The target was methylmalonyl-CoA epimerase.

Target sequence: MTIDHVAIVVKDLDATLRFYTETLGFTELYREVIYDQGVEAVGLKAGDSSVELLLPLNETSPVARYRGDAATKLHHTAYRVADIEAALRALKEKGVALIDERPRRGAHGNLIAFLHPKSTGGVLIELCQPSRTRSPE

Starting nanobody, numbered sequentially rather than by an antibody scheme: QVQLQESGGGLVQSGGSLRLSCAASRNIFSFDEIGWYRQAPGNQRELVASIVRAILLYYVDSVKGRFTISRDIAENTVYLQMNSLNPEDTAVYYCKGRVWEDGTLHEYWGKGTQVTVSS

Structure prediction before any mutation:
Amino acid sequence: MTIDHVAIVVKDLDATLRFYTETLGFTELYREVIYDQGVEAVGLKAGDSSVELLLPLNETSPVARYRGDAATKLHHTAYRVADIEAALRALKEKGVALIDERPRRGAHGNLIAFLHPKSTGGVLIELCQPSRTRSPE
Amino acid sequence: QVQLQESGGGLVQSGGSLRLSCAASRNIFSFDEIGWYRQAPGNQRELVASIVRAILLYYVDSVKGRFTISRDIAENTVYLQMNSLNPEDTAVYYCKGRVWEDGTLHEYWGKGTQVTVSS
């Protein structure tokens, strides 16, 4: 199991993106609107992982209200799994509280599921199964 | 410093409905997690339903399809609509919130509201 991404909610996507790309030297990997979460997601390559910037689609959305007036706010960490349904079954059997008992769609056709923070010490953890149509590098 | 106050508990017949309210002293959307726990006599507190990162909803299996968690910005209040109640739902219901502040995760609990379901 490896880190797939860290997700950060942003207020000013252009300013934040400029800092990561021009100052820190990251390159843009993907960009996609995720309507189920009410955000535009921009992925920045960090080796085999990514930093995922989440821009709320509007300032009245729950995600925007969660971020509030902050410039950025950490949202979740994501870990790559080969078989998300098997992983979820194993975690449930161990007594882990699952927000998603079945996978949902994430960016790029990935399957994702969130663990409940009561089981993780308060960190929102995502499991992510990469789409079979993507070629990992 | 953060205060959570529950209301809406009471006595109801089996099959009935109740709506619990949790009024918060801080913006309810700023909680990393806010929701409802319950405790029946002799048992530990059990997570019933919560809202995580303002958008992700969780329900324990025993209440799925019967309970709905929601919120109202204008009232700054989290609700638990409880339908098709049965005697096994009898418990004290607590509002709970978790907040990351200054690198520390804080937990806040309300005082609880009694829900009693008669057969």

All structures and effects on binding here were computed, not measured, and reflect a prediction model's assessment of the interface.

## Variant 1

Changing the binder's valine 52 to threonine and alanine 54 to methionine was predicted to diminish binding sharply. In the starting CDR2, Val52 nestled among the target's Ile99, His116, Pro117 and Leu124, while Ala54 lay against its helical Pro62 and Tyr66. The variant could not be placed reliably. A hydroxyl in a greasy pocket or a long side chain crowding the helix could each have been responsible. The starting design remained the baseline.

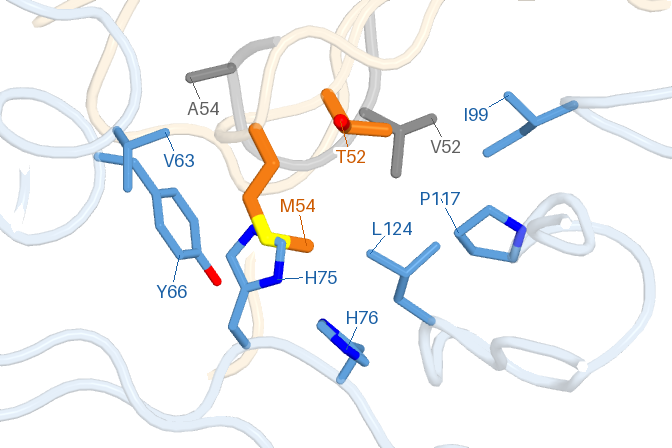
Valine 52 to threonine and alanine 54 to methionine, overlaid on the earlier pose, with old side chains gray, new ones orange and target residues, including Tyr66, Ile99 and Leu124, blue. These views use one predicted model apiece and draw its polar contacts as dashes; the description keeps to bonds found in a majority of the models.

## Variant 2

With serine 30 to threonine and tyrosine 58 to tryptophan, the nanobody was predicted to bind better. Ser30 had only grazed the target, whereas Thr30 hydrogen-bonded through its backbone to target Lys73. Tyr58 had rested on target Leu98 and His116; Trp58 kept the histidine contact and hydrogen-bonded to the Leu98 backbone, presumably through its indole NH.

Elsewhere, binder Phe29 lost its packing against target Pro62, and binder Glu33 and Leu47 lost theirs against His116. The new bonds may have outweighed those losses, though neither replacement was tested alone. Both entered the baseline.

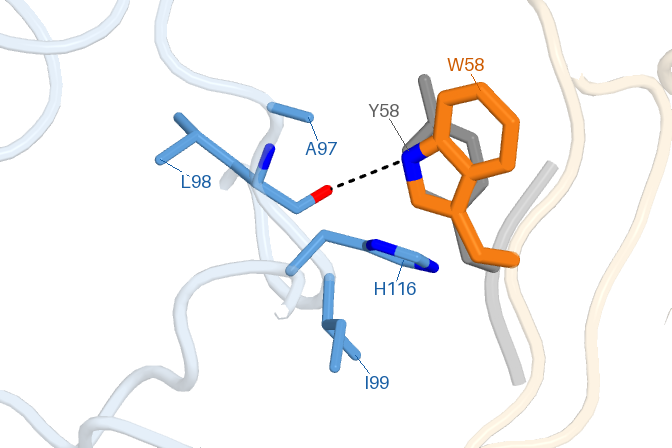
Tyrosine 58 to tryptophan, beside target Ala97, Leu98, Ile99 and His116.

## Variant 3

Phenylalanine 29 to proline plus valine 52 to isoleucine was predicted to bind far worse, and the pair was dropped. No dependable binding mode emerged. Binder Phe29 had leaned on target Arg65, and proline would remove that aromatic surface while constraining the CDR1 backbone. Isoleucine kept position 52 hydrophobic, but its extra carbon may not have fitted the pocket.

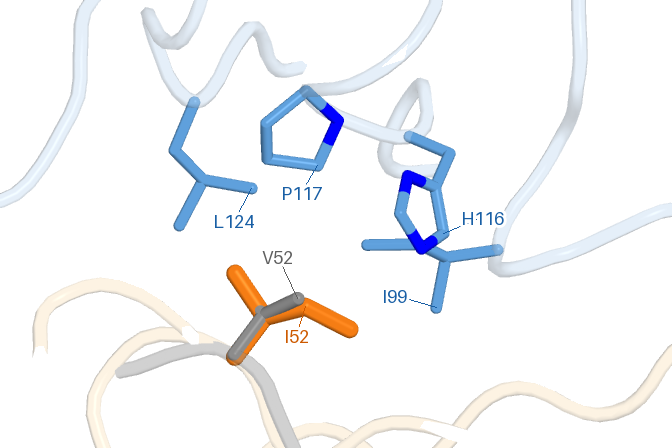
Valine 52 to isoleucine, among target Ile99, His116, Pro117 and Leu124.

## Variant 4

Glutamate 33 to aspartate and aspartate 102 to glycine were predicted to leave binding about the same. Binder Glu33 had only brushed target His116 and Pro117, and the shorter Asp33 brushed Pro117 alone. Position 102 in CDR3 made no consistent contact in either form, so little seemed to be at stake. Binder Trp100 gained packing against target Gly122 without evident benefit, and the baseline stood.

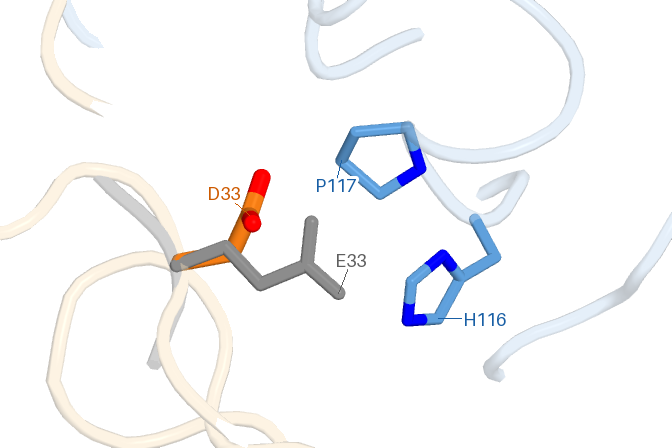
Glutamate 33 to aspartate, near target His116 and Pro117.

## Variant 5

Combining glutamate 33 to proline with arginine 98 to glycine was predicted to diminish binding greatly. Binder Arg98 had hydrogen-bonded to the backbone of target Pro117 and lain against Gly122. Neither new residue held a steady contact.

The losses spread: binder Thr30 and Asp32 gave up their bonds to target Lys73 and Tyr66, respectively, and binder Val52 came off target Leu124. Proline may have distorted CDR1, or removing the arginine may have loosened the whole arrangement. Neither replacement was kept.

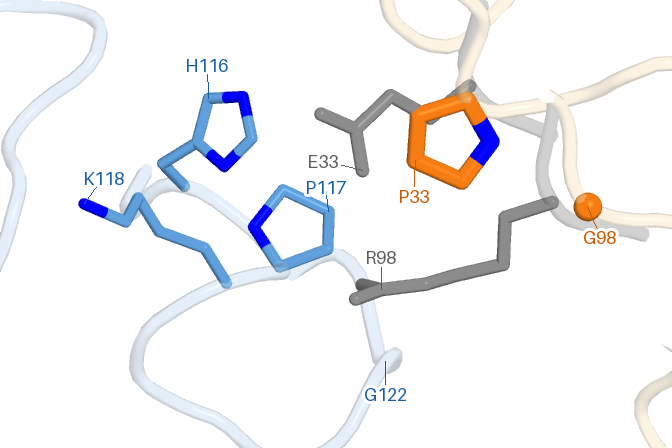
Glutamate 33 to proline and arginine 98 to glycine, with target His116, Pro117, Lys118 and Gly122.

## Variant 6

The variant carrying aspartate 32 to glycine and arginine 98 to lysine was predicted to bind much worse and was set aside. Its position on the target was uncertain. Glycine removed the binder carboxylate available to hydrogen-bond with target Tyr66. Lysine preserved the charge at 98, but its single amine may have been a poor substitute for arginine's broad guanidinium at the target's Pro117 backbone.

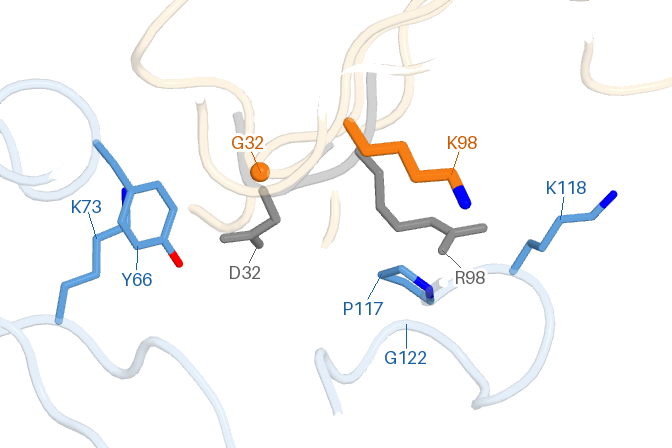
Aspartate 32 to glycine and arginine 98 to lysine, with target Tyr66, Lys73, Pro117 and Gly122.

## Variant 7

Far worse binding was predicted for serine 50 to methionine with tryptophan 58 to asparagine. Both original binder residues had engaged target His116, Ser50 by a hydrogen bond and Trp58 by packing. Methionine lacks the hydroxyl and asparagine the large ring, so the pair probably undid both contacts at once. No convincing complex was obtained, and the baseline stayed.

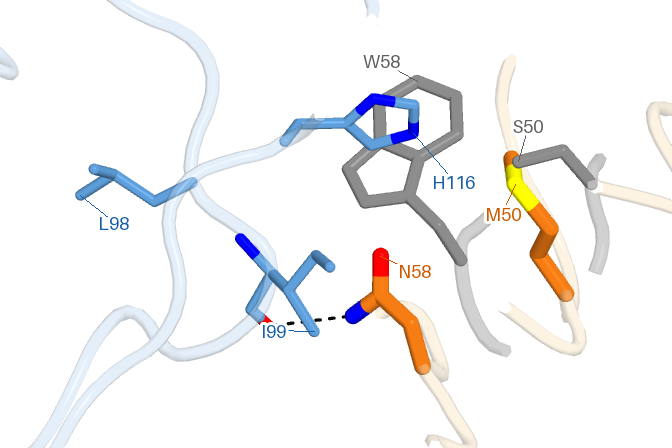
Serine 50 to methionine and tryptophan 58 to asparagine, beside target Leu98, Ile99 and His116.

## Variant 8

Leucine 56 to isoleucine, together with leucine 105 to asparagine, was predicted to diminish binding severely. Binder Leu56 had covered a hydrophobic patch of target Ile99, Phe114 and Leu124, while Leu105 in CDR3 only skimmed target Gly121 and Gly122. Isoleucine branches closer to the backbone and may have fitted the patch poorly. With no trustworthy placement, however, an effect of Asn105 on CDR3 could not be excluded. Both were discarded.

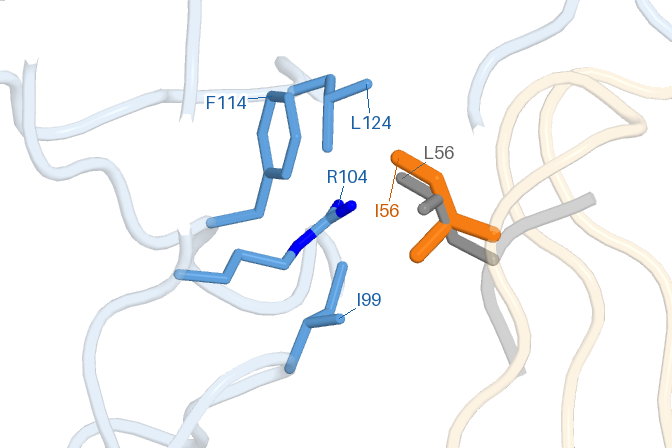
Leucine 56 to isoleucine, with target Ile99, Arg104, Phe114 and Leu124.

## Variant 9

With arginine 53 to glutamine and tryptophan 58 to tyrosine, the nanobody was predicted to bind worse, so the baseline held. Like the arginine, binder Gln53 lay against target Tyr66, His75 and Leu124 and hydrogen-bonded to Tyr66 and the His75 backbone.

Binder Tyr58 touched target Leu98 and His116 but lacked tryptophan's backbone bond, and the packing lost in variant 2 returned. That missing bond was a plausible cause, although losing the charge at 53 could also have mattered.

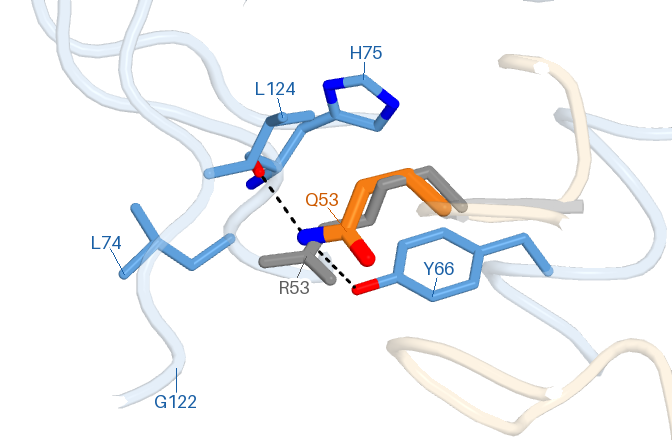
Arginine 53 to glutamine, among target Tyr66, His75, Gly122 and Leu124.

## Variant 10

Phenylalanine 29 to asparagine and threonine 30 to isoleucine were predicted to diminish binding greatly and were not retained. The variant had no well-defined binding mode. Asparagine offered target Arg65 much less surface than a phenyl ring. Binder Thr30 had bonded to target Lys73 through its backbone, which isoleucine also has, so any harm there was probably indirect, through bulk or loop shape.

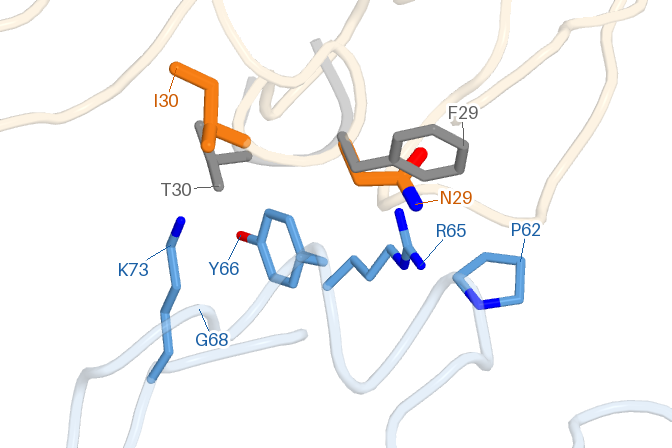
Phenylalanine 29 to asparagine and threonine 30 to isoleucine, near target Pro62, Arg65, Tyr66 and Lys73.

## Variant 11

Changing serine 50 to alanine and arginine 53 to alanine gave a variant predicted to bind far worse. Methyl groups could neither supply the serine's hydrogen bond to target His116 nor span target Tyr66, His75 and Leu124 as the arginine had. Those losses could explain why no reliable complex was found. The baseline was unchanged.

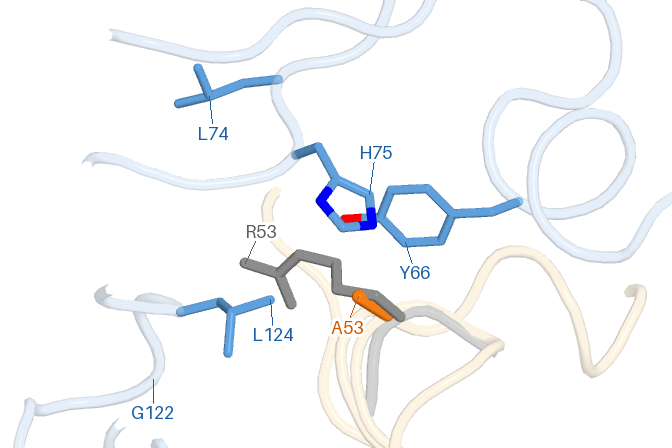
Arginine 53 to alanine, with target Tyr66, His75, Gly122 and Leu124.

## Variant 12

Phenylalanine 29 to leucine with arginine 53 to leucine was predicted to diminish binding sharply, and neither was adopted. The new contacts could not be established. Leucine at binder position 53 might have suited target Leu124, but its side chain could not hydrogen-bond to Tyr66 or the His75 backbone. At 29, it gave up the flat ring that had met target Arg65.

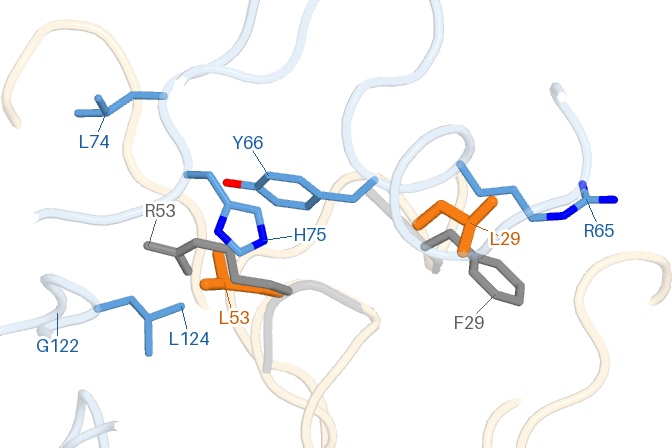
Phenylalanine 29 to leucine and arginine 53 to leucine, overlaid on the earlier pose beside target Arg65, Tyr66, His75 and Leu124.

## Variant 13

The pairing of valine 52 to phenylalanine and arginine 53 to serine was predicted to bind much worse. These binder neighbours had shared target Leu124. Phenylalanine was probably too large for valine's pocket, and serine too short to reach arginine's partners, though the complex was too uncertain to confirm either idea. The pair was dropped.

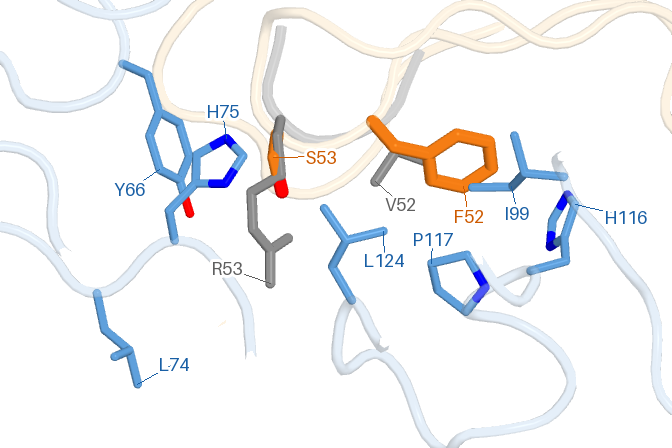
Valine 52 to phenylalanine and arginine 53 to serine, among target Tyr66, His75, Ile99, His116 and Leu124.

## Variant 14

A steep decline in binding was predicted for threonine 30 to serine plus arginine 53 to methionine. No clear placement emerged, and the baseline stayed. Methionine has much of arginine's length but lacks its charge and side-chain hydrogen-bond donors. Since the starting binder had engaged the target with Ser30, suspicion fell more on Met53, although its effect was not isolated.

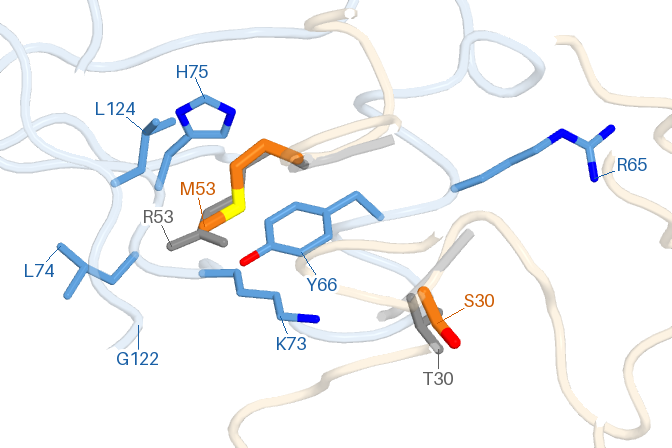
Threonine 30 to serine and arginine 53 to methionine, with target Tyr66, Lys73, His75 and Leu124.

## Variant 15

Glutamate 33 to aspartate and isoleucine 55 to threonine were predicted to boost binding, and both joined the baseline. Binder Asp33 only grazed target Pro117. Where Ile55 had rested on target Pro62, Thr55 met both Pro62 and Val63. Binder Phe29 also regained Pro62, while target Gly122 picked up a backbone hydrogen bond from binder Arg53 and packing from binder Trp100.

Asp33 and the Trp100 contact had both appeared in variant 4 without benefit, making Thr55 the likelier contributor. Its smaller, still branched side chain may have let CDR2 settle closer to the target helix.

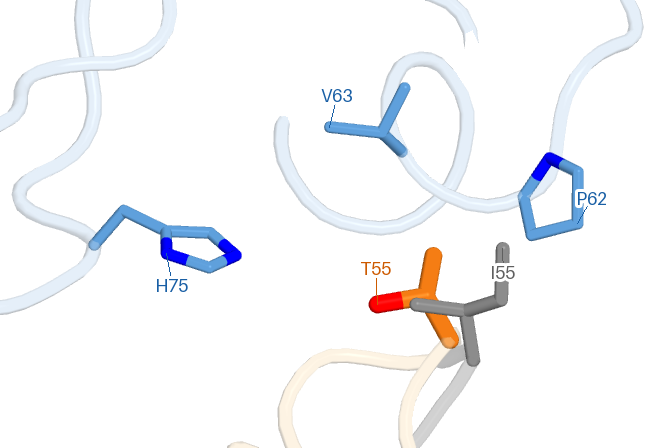
Isoleucine 55 to threonine, beside target Pro62, Val63 and His75.

## Variant 16

With serine 50 to aspartate and arginine 53 to tyrosine, the nanobody was predicted to bind far worse than the new baseline. Binder Asp50 kept the hydrogen bond to target His116 and added packing. Binder Tyr53 still lay against target Tyr66, His75 and Leu124, but made none of arginine's bonds to Tyr66 or the His75 and Gly122 backbones.

Binder Thr30 and Arg98 also lost their hydrogen bonds, and Val52 left target Leu124. Packing at 53 apparently could not replace the polar network, though the new charge at 50 may have contributed. Neither replacement was kept.

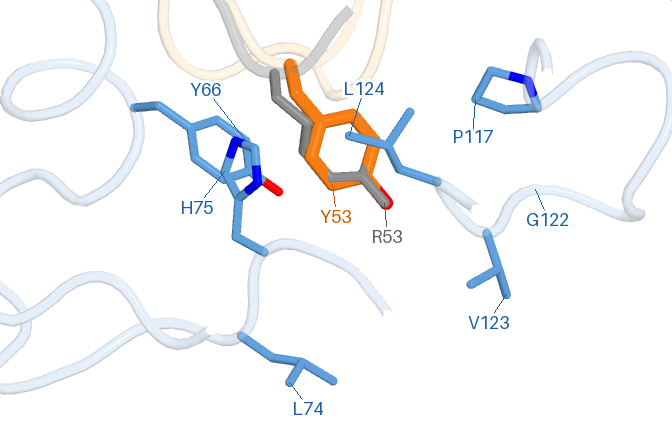
Arginine 53 to tyrosine, among target Tyr66, His75, Gly122 and Leu124.

## The resulting design

Variant 15 was the best overall and was predicted to bind far better than the starting nanobody. It carried serine 30 to threonine, glutamate 33 to aspartate, isoleucine 55 to threonine and tyrosine 58 to tryptophan.

Final sequence: QVQLQESGGGLVQSGGSLRLSCAASRNIFTFDDIGWYRQAPGNQRELVASIVRATLLWYVDSVKGRFTISRDIAENTVYLQMNSLNPEDTAVYYCKGRVWEDGTLHEYWGKGTQVTVSS

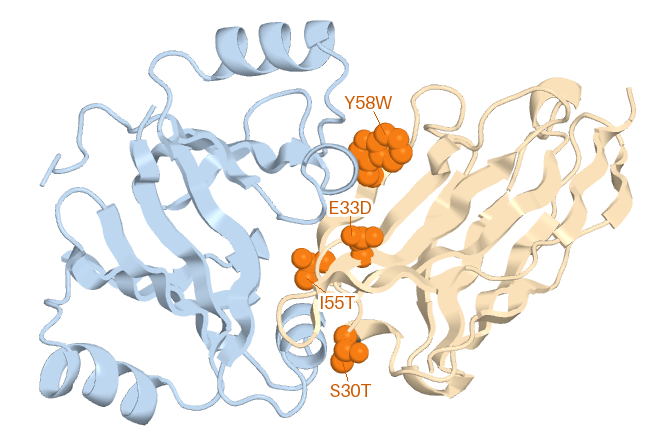
The final complex, with the target pale blue, the binder pale orange and side chains that differ from the start as orange spheres.

## What the predictions favored

The modelled interface centred on CDR2. Because replacements came in pairs, the preferences at single positions remain inferences. The predictions favored arginine at binder position 53, long enough to lie along target Tyr66, His75 and Leu124 while hydrogen-bonding to Tyr66 and nearby backbone. Binder Val52 and Leu56 supplied aliphatic shapes for the target's Ile99 and Leu124 patch. Small Ala54 and Thr55 suited the target helix around Pro62, while Ser50 offered a hydroxyl to target His116. Trp58 covered that histidine and target Ile99 and bonded to the Leu98 backbone.

Around this core, the favored binder had an aromatic Phe29 against the helix, Thr30 at target Lys73 and Asp32 bonded to target Tyr66. In CDR3, Arg98 and Trp100 held the target backbone at Pro117 and Gly122. Binder positions 33 and 102 tolerated aspartate and glycine, respectively.

The predictions argued against proline at binder positions 29 or 33, added bulk or polarity at 52, and giving up either Arg53 or Arg98. Even valine to isoleucine, leucine to isoleucine and arginine to lysine appeared in variants predicted to bind far worse, so chemical similarity was a poor guide where shape and hydrogen-bond geometry seemed to matter.